Mutations in a minibinder for a TfoX/Sxy family protein

The target is a TfoX/Sxy family protein from Gammaproteobacteria, possibly a single domain of it. Its binding site combines strands and loops bearing aromatic, aliphatic and positively charged side chains.

Target sequence: MANSDGFISYLVDSIHALGPVQAKRMFGGHGMFLDGLMFALVIDDQIYLKADKLTANHFIQLGLERFTYMKKDKRCYINYYQMPDECLDDNDALVSWCGKAYEVAMRAA

Starting binder, 79 residues: MSIEEKIERVKELVEQGSPDFAEVAQQIFEEAGLEDVKEAYEIMKELAESGRPYSENFKQLLQFGIHAFRDKIEELENQ

Modelled complex:
């Protein structure tokens, strides 16, 4: 099943302090955009945050996994990592983690 | 906009490196039959492989779209 409408609304409302975030339907999930830059991917009510070399080790140290898929026996990935589950209950942490992901999107622009 | 027009719009937006292609591509993904989904898939794949100087953000979005369309094609071929 795709994401629940309640979860998407919760995320958008919870991170409003970051700015006018837009959730756009994408391929069975949602992309989360700010200023036209995608910083998060939400699939099956799981949020994945954009990372790069500067931030990826923090996710790895917490045991958080990168979104990975198979293409004709080749392992492929996009640089989006699971957000820690505990952030969902802590608006300040949620905003902080999403903000770091937005900074990654800005650096990659 | 017809499916044919949406496919042309996706081509234009991907050529420009515009993330707006994703919303149009989603409409094709949801509404189109196998032949049209294949056409959009091949256009996105060809442009991704073209050597164009896309931003890293755009490359990631385009690769995600290509992956999703490939999975959709497999789904439709099994109907």
């Amino acid at each position: 099943m795709a994401n629940s409408d309640g979860f998407i609304s919760y995320l958008v409302d919870s991170i409003h302090a970051l700015g006018p975030v837009q959730a756009k339907r994408m391929f069975g999930g949602h992309g989360m955009f700010l200023d036209g830059l995608m910083f998060a991917l939400v699939i099956d009510d799981q949020i994945y945050l954009k990372a790069d070399k500067l931030t990826a080790n923090h996710f790895i140290q917490l045991g958080l996994e990168r979104f990975t898929y198979m293409k004709k026996d080749k392992r492929c990935y996009i640089n989006y990592y699971q957000m820690p589950d505990e952030c969902l209950d802590d608006n300040d942490a949620l905003v902080s983690w999403c903000g770091k992901a937005y900074e990654v999107a800005m650096r990659a622009a | 906009m017809s499916i044919e027009e949406k496919i042309e719009r996706v081509k234009e937006l991907v050529e420009q490196g515009s993330p707006d292609f994703a919303e149009v591509a989603q409409q094709i993904f949801e509404e189109a039959g196998l032949e049209d989904v294949k056409e959009a898939y091949e256009i996105m794949k060809e442009l991704a492989e073209s050597g164009r100087p896309y931003s890293e953000n755009f490359k990631q979005l385009l690769q995600f779209g290509i992956h999703a369309f490939r999975d959709k094609i497999e789904e439709l071929e099994n109907q």

The binder meets the site with helices 2 and 4, both of which touch Phe27 in a target loop. All structures and binding effects here are computed, and confirming them would take experiments. Each design is made from, and compared with, the best so far, called the parent sequence.

1. What does E23Y do in helix 2, where the binder's Glu23 only grazes target Lys24? Prediction: Modelled affinity is about the same, and the parent sequence stays. Tyr23 rests against Lys24, and binder Phe64 picks up target Tyr69, with no evident net benefit.

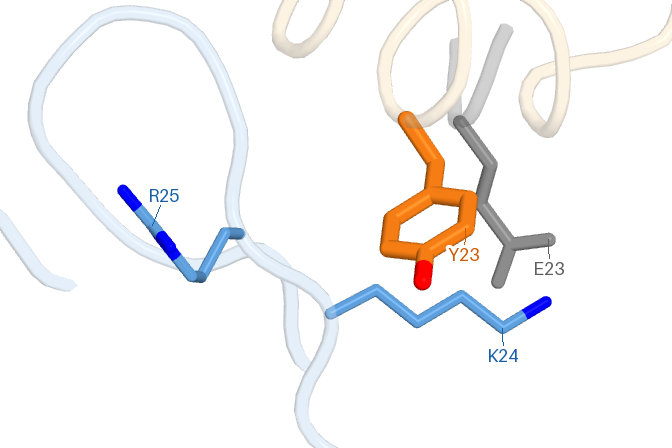
E23Y near target Lys24 and Arg25, with the old side chain gray, the new one orange and target residues blue. The close-ups each come from a single predicted structure, whose polar contacts are dashed; the text follows the consensus of the predictions, so the two can differ.

2. Binder Phe64, in helix 4, lies against target Met26, Phe27, Leu41 and Ile43. What follows from F64A? Prediction: The modelled interaction gets weaker, and no reliable pose emerges. Alanine is probably too small to cover this hydrophobic patch.

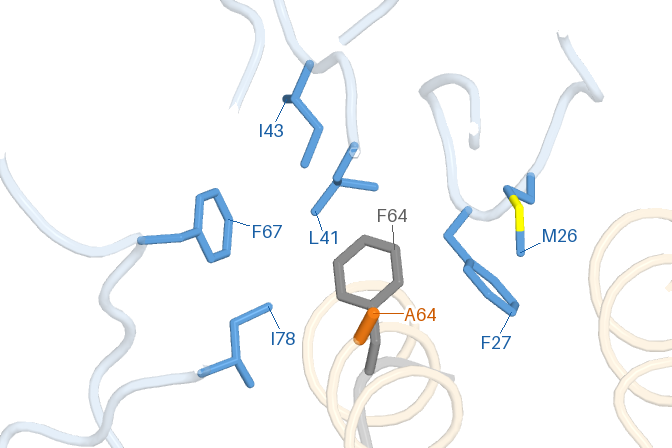
F64A with target Met26, Phe27, Leu41 and Ile43.

3. In binder helix 4, Glu56 skims target Ala108, while Asn57 touches it and hydrogen-bonds to target Lys50 and the Ala105 backbone. How do E56F and N57L fare together? Prediction: Computed affinity decreases, and the binder's placement is uncertain. Neither new side chain can hydrogen-bond, which may matter, but their effects cannot be separated.

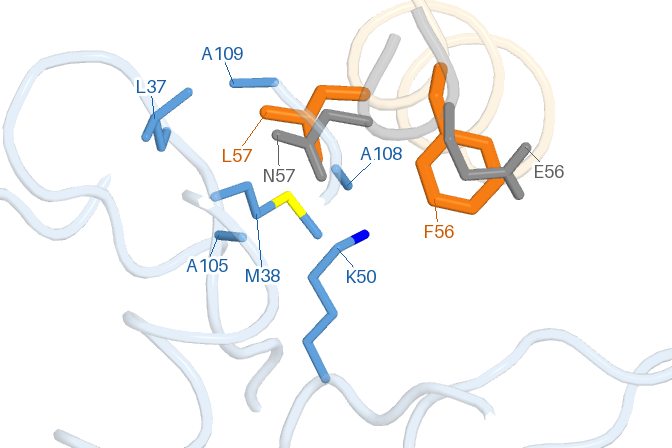
E56F and N57L near target Lys50, Ala105 and Ala108.

4. What if N57V alone replaces that hydrogen-bonding asparagine? Prediction: Binding is expected to be weaker. There is no dependable pose to inspect, but valine lacks the amide and is less suited to helices than most nonpolar residues.

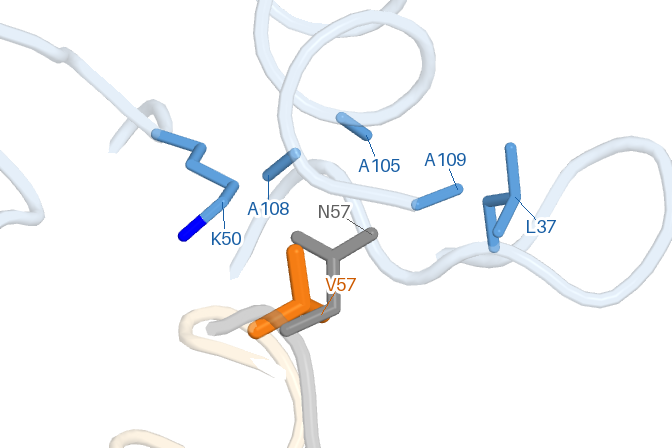
N57V beside target Lys50, Ala105 and Ala108.

5. How does N57M, a longer and more flexible replacement, do opposite target Lys50? Prediction: The modelled interaction gets weaker, again without a settled pose. Methionine suits helices, so lost polarity seems the likelier shared cause. The parent sequence keeps Asn57.

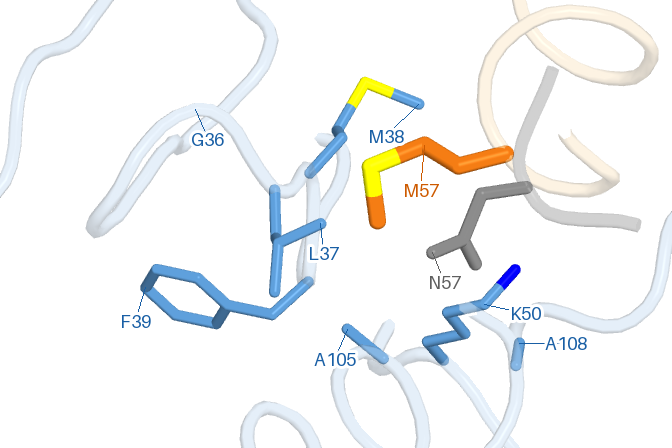
N57M with target Met38, Lys50 and Ala108.

6. Binder Asp20, in helix 2, hardly reaches target Lys24, and binder Arg70, in helix 4, lies against target Lys71. What comes of D20L with R70E? Prediction: Computed binding is much stronger, and this design becomes the parent sequence. Leu20 contacts target Lys24 and Phe33, while Glu70 forms a salt bridge with Lys71. Binder Pro19 gains target Phe33 and Met38, and binder Gln60 gains target Tyr77, though binder Leu61 draws away from target Met26. Added hydrophobic contact and the switch from like to opposite charges could both contribute.

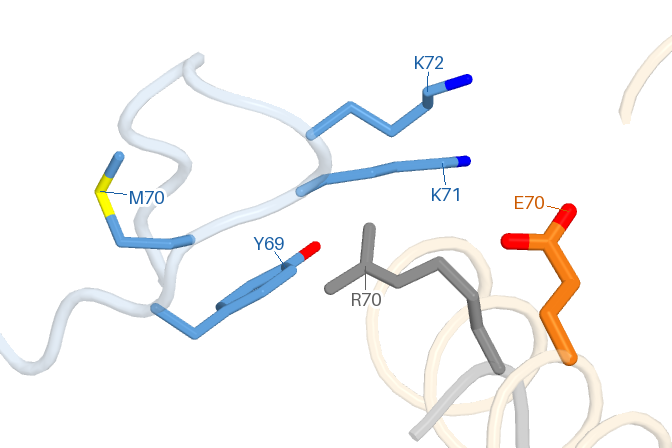
R70E near target Tyr69, Met70 and Lys71.

7. Binder Glu30, in helix 2, forms a salt bridge with target Arg25, and binder Asn57 now leans on target Lys50. What happens with E30K and N57I? Prediction: Modelled affinity decreases sharply, leaving no trustworthy pose. Lys30 may repel Arg25, and isoleucine again makes position 57 nonpolar.

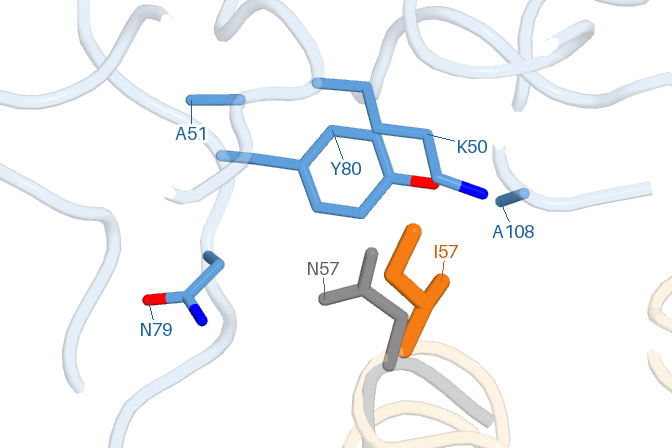
N57I laid onto the earlier design's pose, near target Lys50, Ala51 and Asn79.

8. In binder helix 2, Phe21 touches target Phe27 and Glu23 now forms a salt bridge with target Lys24. What is the effect of F21M plus E23D? Prediction: The modelled interaction gets much weaker. Asp23 keeps the salt bridge, but Met21 makes no lasting contact. The binder shifts, its Pro19 leaving target Phe33 and Met38 and its Leu20 leaving Lys24. That lost packing probably matters, though either mutation could be responsible.

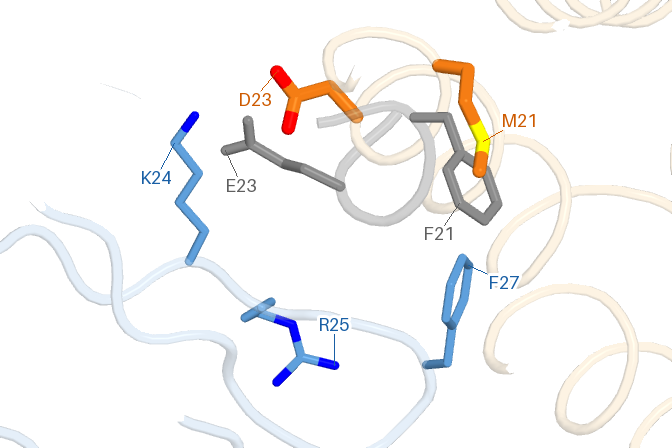
F21M and E23D with target Lys24, Arg25 and Phe27.

9. Binder Gln26, in helix 2, lies along target Arg25 and Met26 and hydrogen-bonds to the Phe27 backbone. What does Q26I change? Prediction: Computed binding is weaker. Ile26 touches target Met26 and Phe33 in a shifted pose, with binder Pro19 moving to target Ala108 and Ala109. The glutamine's hydrogen bond may help hold the helix in register.

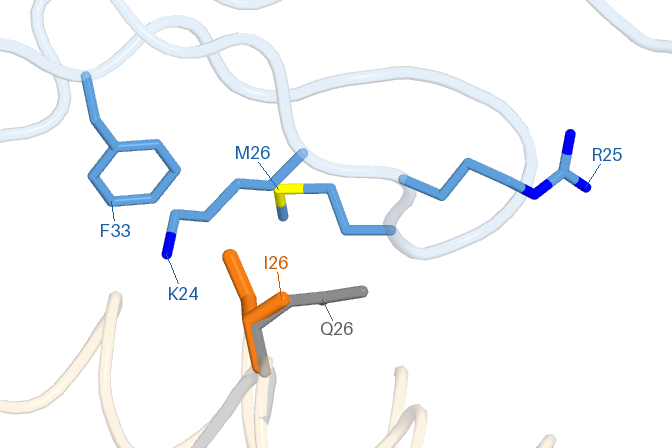
Q26I near target Arg25, Met26 and Phe33, with the old binder laid onto the new pose.

10. What about E23P, which replaces the binder's salt-bridge partner for target Lys24? Prediction: Modelled affinity increases, and Pro23 joins the parent sequence. Its ring sits against both Lys24 and target Phe33. Proline is often tolerated near the start of a helix, and reaching Phe33, which tyrosine and aspartate do not, may outweigh the lost charge pair.

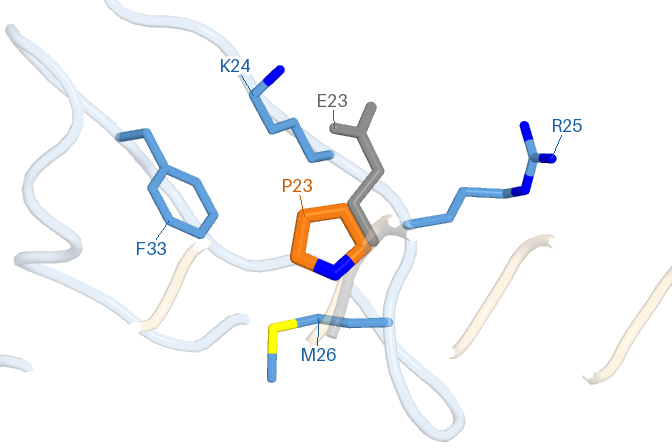
E23P beside target Lys24 and Phe33.

11. Binder His67, in helix 4, touches target Tyr69 and Lys71 and hydrogen-bonds to the Met70 backbone. How does H67W fare alongside P23D, at the contact with target Lys24 and Phe33? Prediction: Binding is expected to be far weaker. Trp67 spreads over target Phe67, Tyr69, Cys76, Tyr77 and Ile78, and Asp23 pairs with Lys24. However, the pose shifts, and binder positions 19, 20 and 23 all lose Phe33, a loss the new contacts apparently cannot offset.

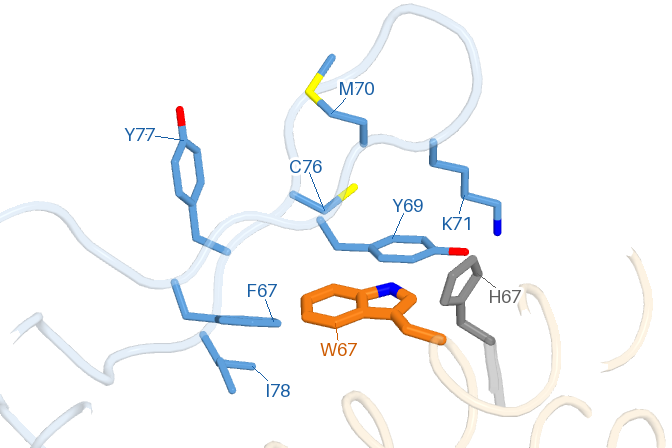
H67W among target Phe67, Tyr69, Tyr77 and Ile78.

12. Binder Phe29, in helix 2, now has no consistent contact, while Ala68, in helix 4, touches target Phe27. What results from F29L with A68K? Prediction: The modelled interaction gets stronger, and both mutations are carried forward. Leu29 and Lys68 each meet Phe27, while binder Phe69 lets go of it. Leucine and lysine's hydrocarbon stem may fit around the ring better, though neither is tested alone.

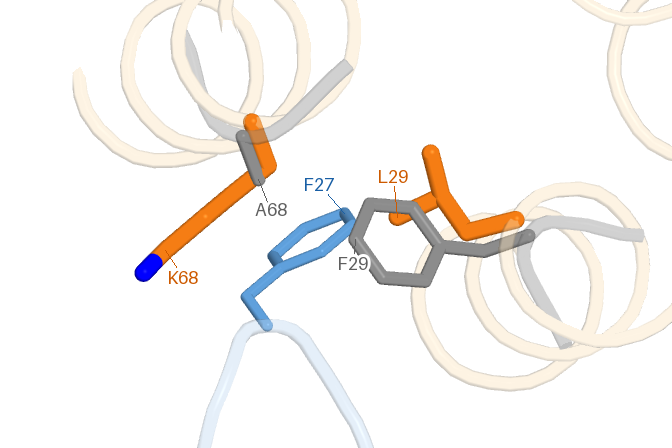
F29L and A68K around target Phe27.

13. Binder Leu61, in helix 4, only brushes target Met26, Phe27 and Met38. What does L61A do? Prediction: Computed affinity decreases. Ala61 has no persistent contact and binder Phe64 loses target Ile43, although binder Asn57 gains a hydrogen bond to target Asn79. Leucine may support the neighbouring packing despite making little direct contact.

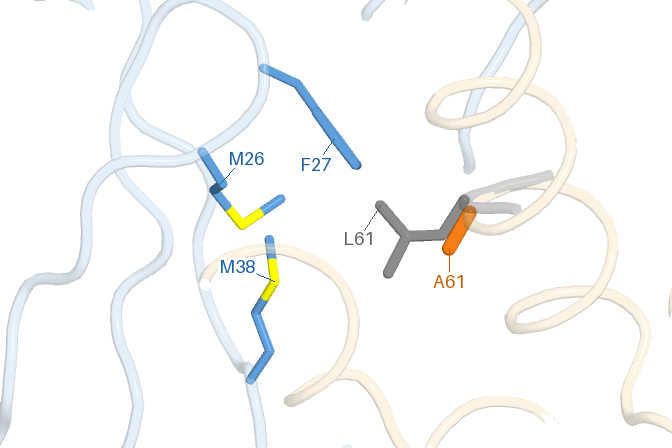
L61A near target Met26, Phe27 and Met38.

14. How does A22V fare in helix 2, where binder Ala22 sits against target Met26 and Phe27? Prediction: Modelled binding is weaker. Val22 keeps both partners, while binder Phe64 trades target Ile43 for Met26. The contacts do not clearly explain the result, but crowding or valine's poorer fit to a helix could.

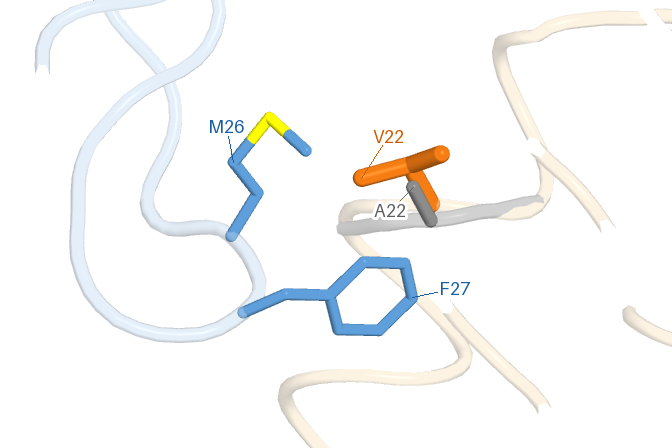
A22V beside target Met26 and Phe27.

15. Binder Phe64 now contacts target Phe27, Ile43, Phe67, Tyr69 and Ile78, and binder Glu70 pairs with target Lys71. What follows from F64L with E70D? Prediction: Computed affinity is essentially unchanged, so the parent sequence stands. Leu64 retains only Phe27 and Tyr69, including a backbone hydrogen bond to the latter, and Asp70 loses the salt bridge. Why these losses cost so little is unclear.

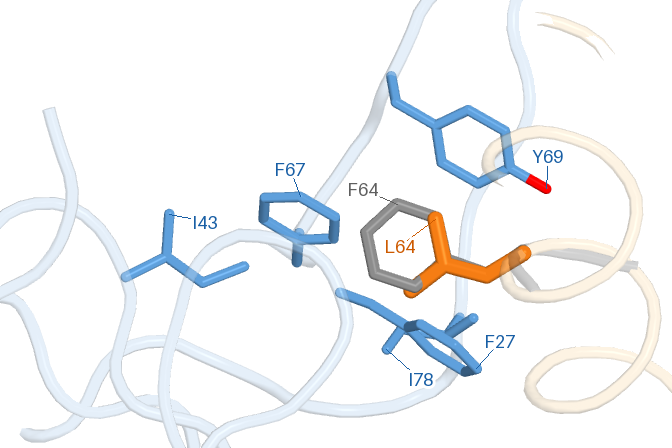
F64L with target Phe27, Ile43, Tyr69 and Ile78.

16. Binder Phe21 touches target Phe27, and binder Gln26 hydrogen-bonds to that residue's backbone. What do F21I and Q26K do together? Prediction: The modelled interaction gets far weaker, and the binder cannot be placed with confidence. Removing both an aromatic ring and an amide plausibly loosens its hold on the loop.

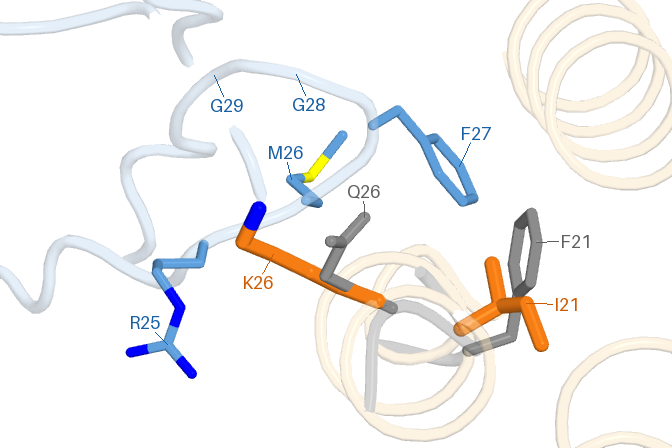
F21I and Q26K laid onto the earlier design's pose, near target Arg25, Met26 and Phe27.

17. Binder Asn57 touches target Lys50 and now hydrogen-bonds to the Ala51 backbone, while binder Phe64 covers the hydrophobic patch. What is the effect of N57E with F64W? Prediction: Binding is expected to stay about the same, and neither mutation is kept. Trp64 retains the phenylalanine's packing partners and adds target Leu41, but loses the backbone hydrogen bond to target Tyr69. Glu57 only grazes target Lys50 and Ala108, and binder Phe21 loses target Phe27. Gains and losses may cancel.

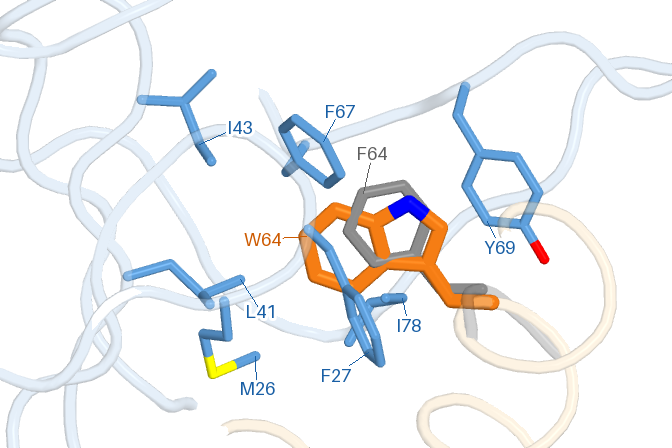
F64W among target Phe27, Leu41, Ile43 and Tyr69.

The best overall is design 12, carrying D20L, E23P, F29L, A68K and R70E. Its predicted binding is much stronger than that of the starting binder, and its interface is modelled with confidence.

Its sequence: MSIEEKIERVKELVEQGSPLFAPVAQQILEEAGLEDVKEAYEIMKELAESGRPYSENFKQLLQFGIHKFEDKIEELENQ

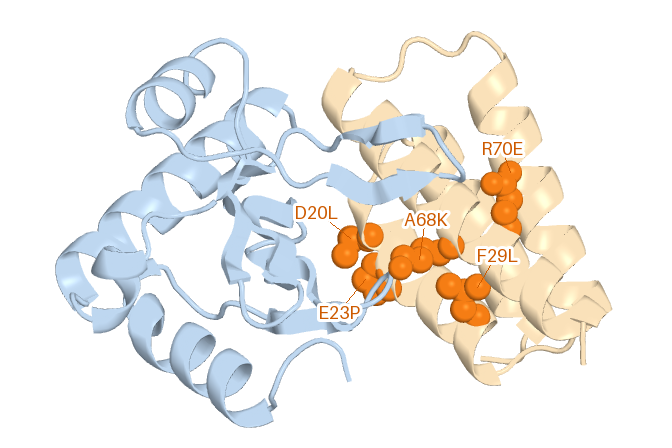
The whole final complex, with the target pale blue, the binder pale orange and side chains that differ from the start as orange spheres.

What does this target want from a binder? The predictions favor enclosing target Phe27 with binder Phe21, Ala22, Ala25, Leu29, Phe64 and Lys68, while Gln26 hydrogen-bonds to its backbone. They also favor nonpolar binder residues, Pro19, Leu20 and Pro23, against target Phe33. In helix 4, they prefer leucine at 61, a polar residue at 57 and a sizeable hydrophobic one at 64, where leucine and tryptophan are tolerated in paired mutations. Binder Glu30 and Glu70 complement target Arg25 and Lys71, although neither is tested alone and the second salt bridge appears dispensable.

The predictions argue against hydrophobic residues at binder position 57, alanine at 61 or 64, valine at 22 and loss of the amide at 26. On evidence from paired mutations only, they also disfavor replacing Phe21, aspartate at 23 and lysine at 30.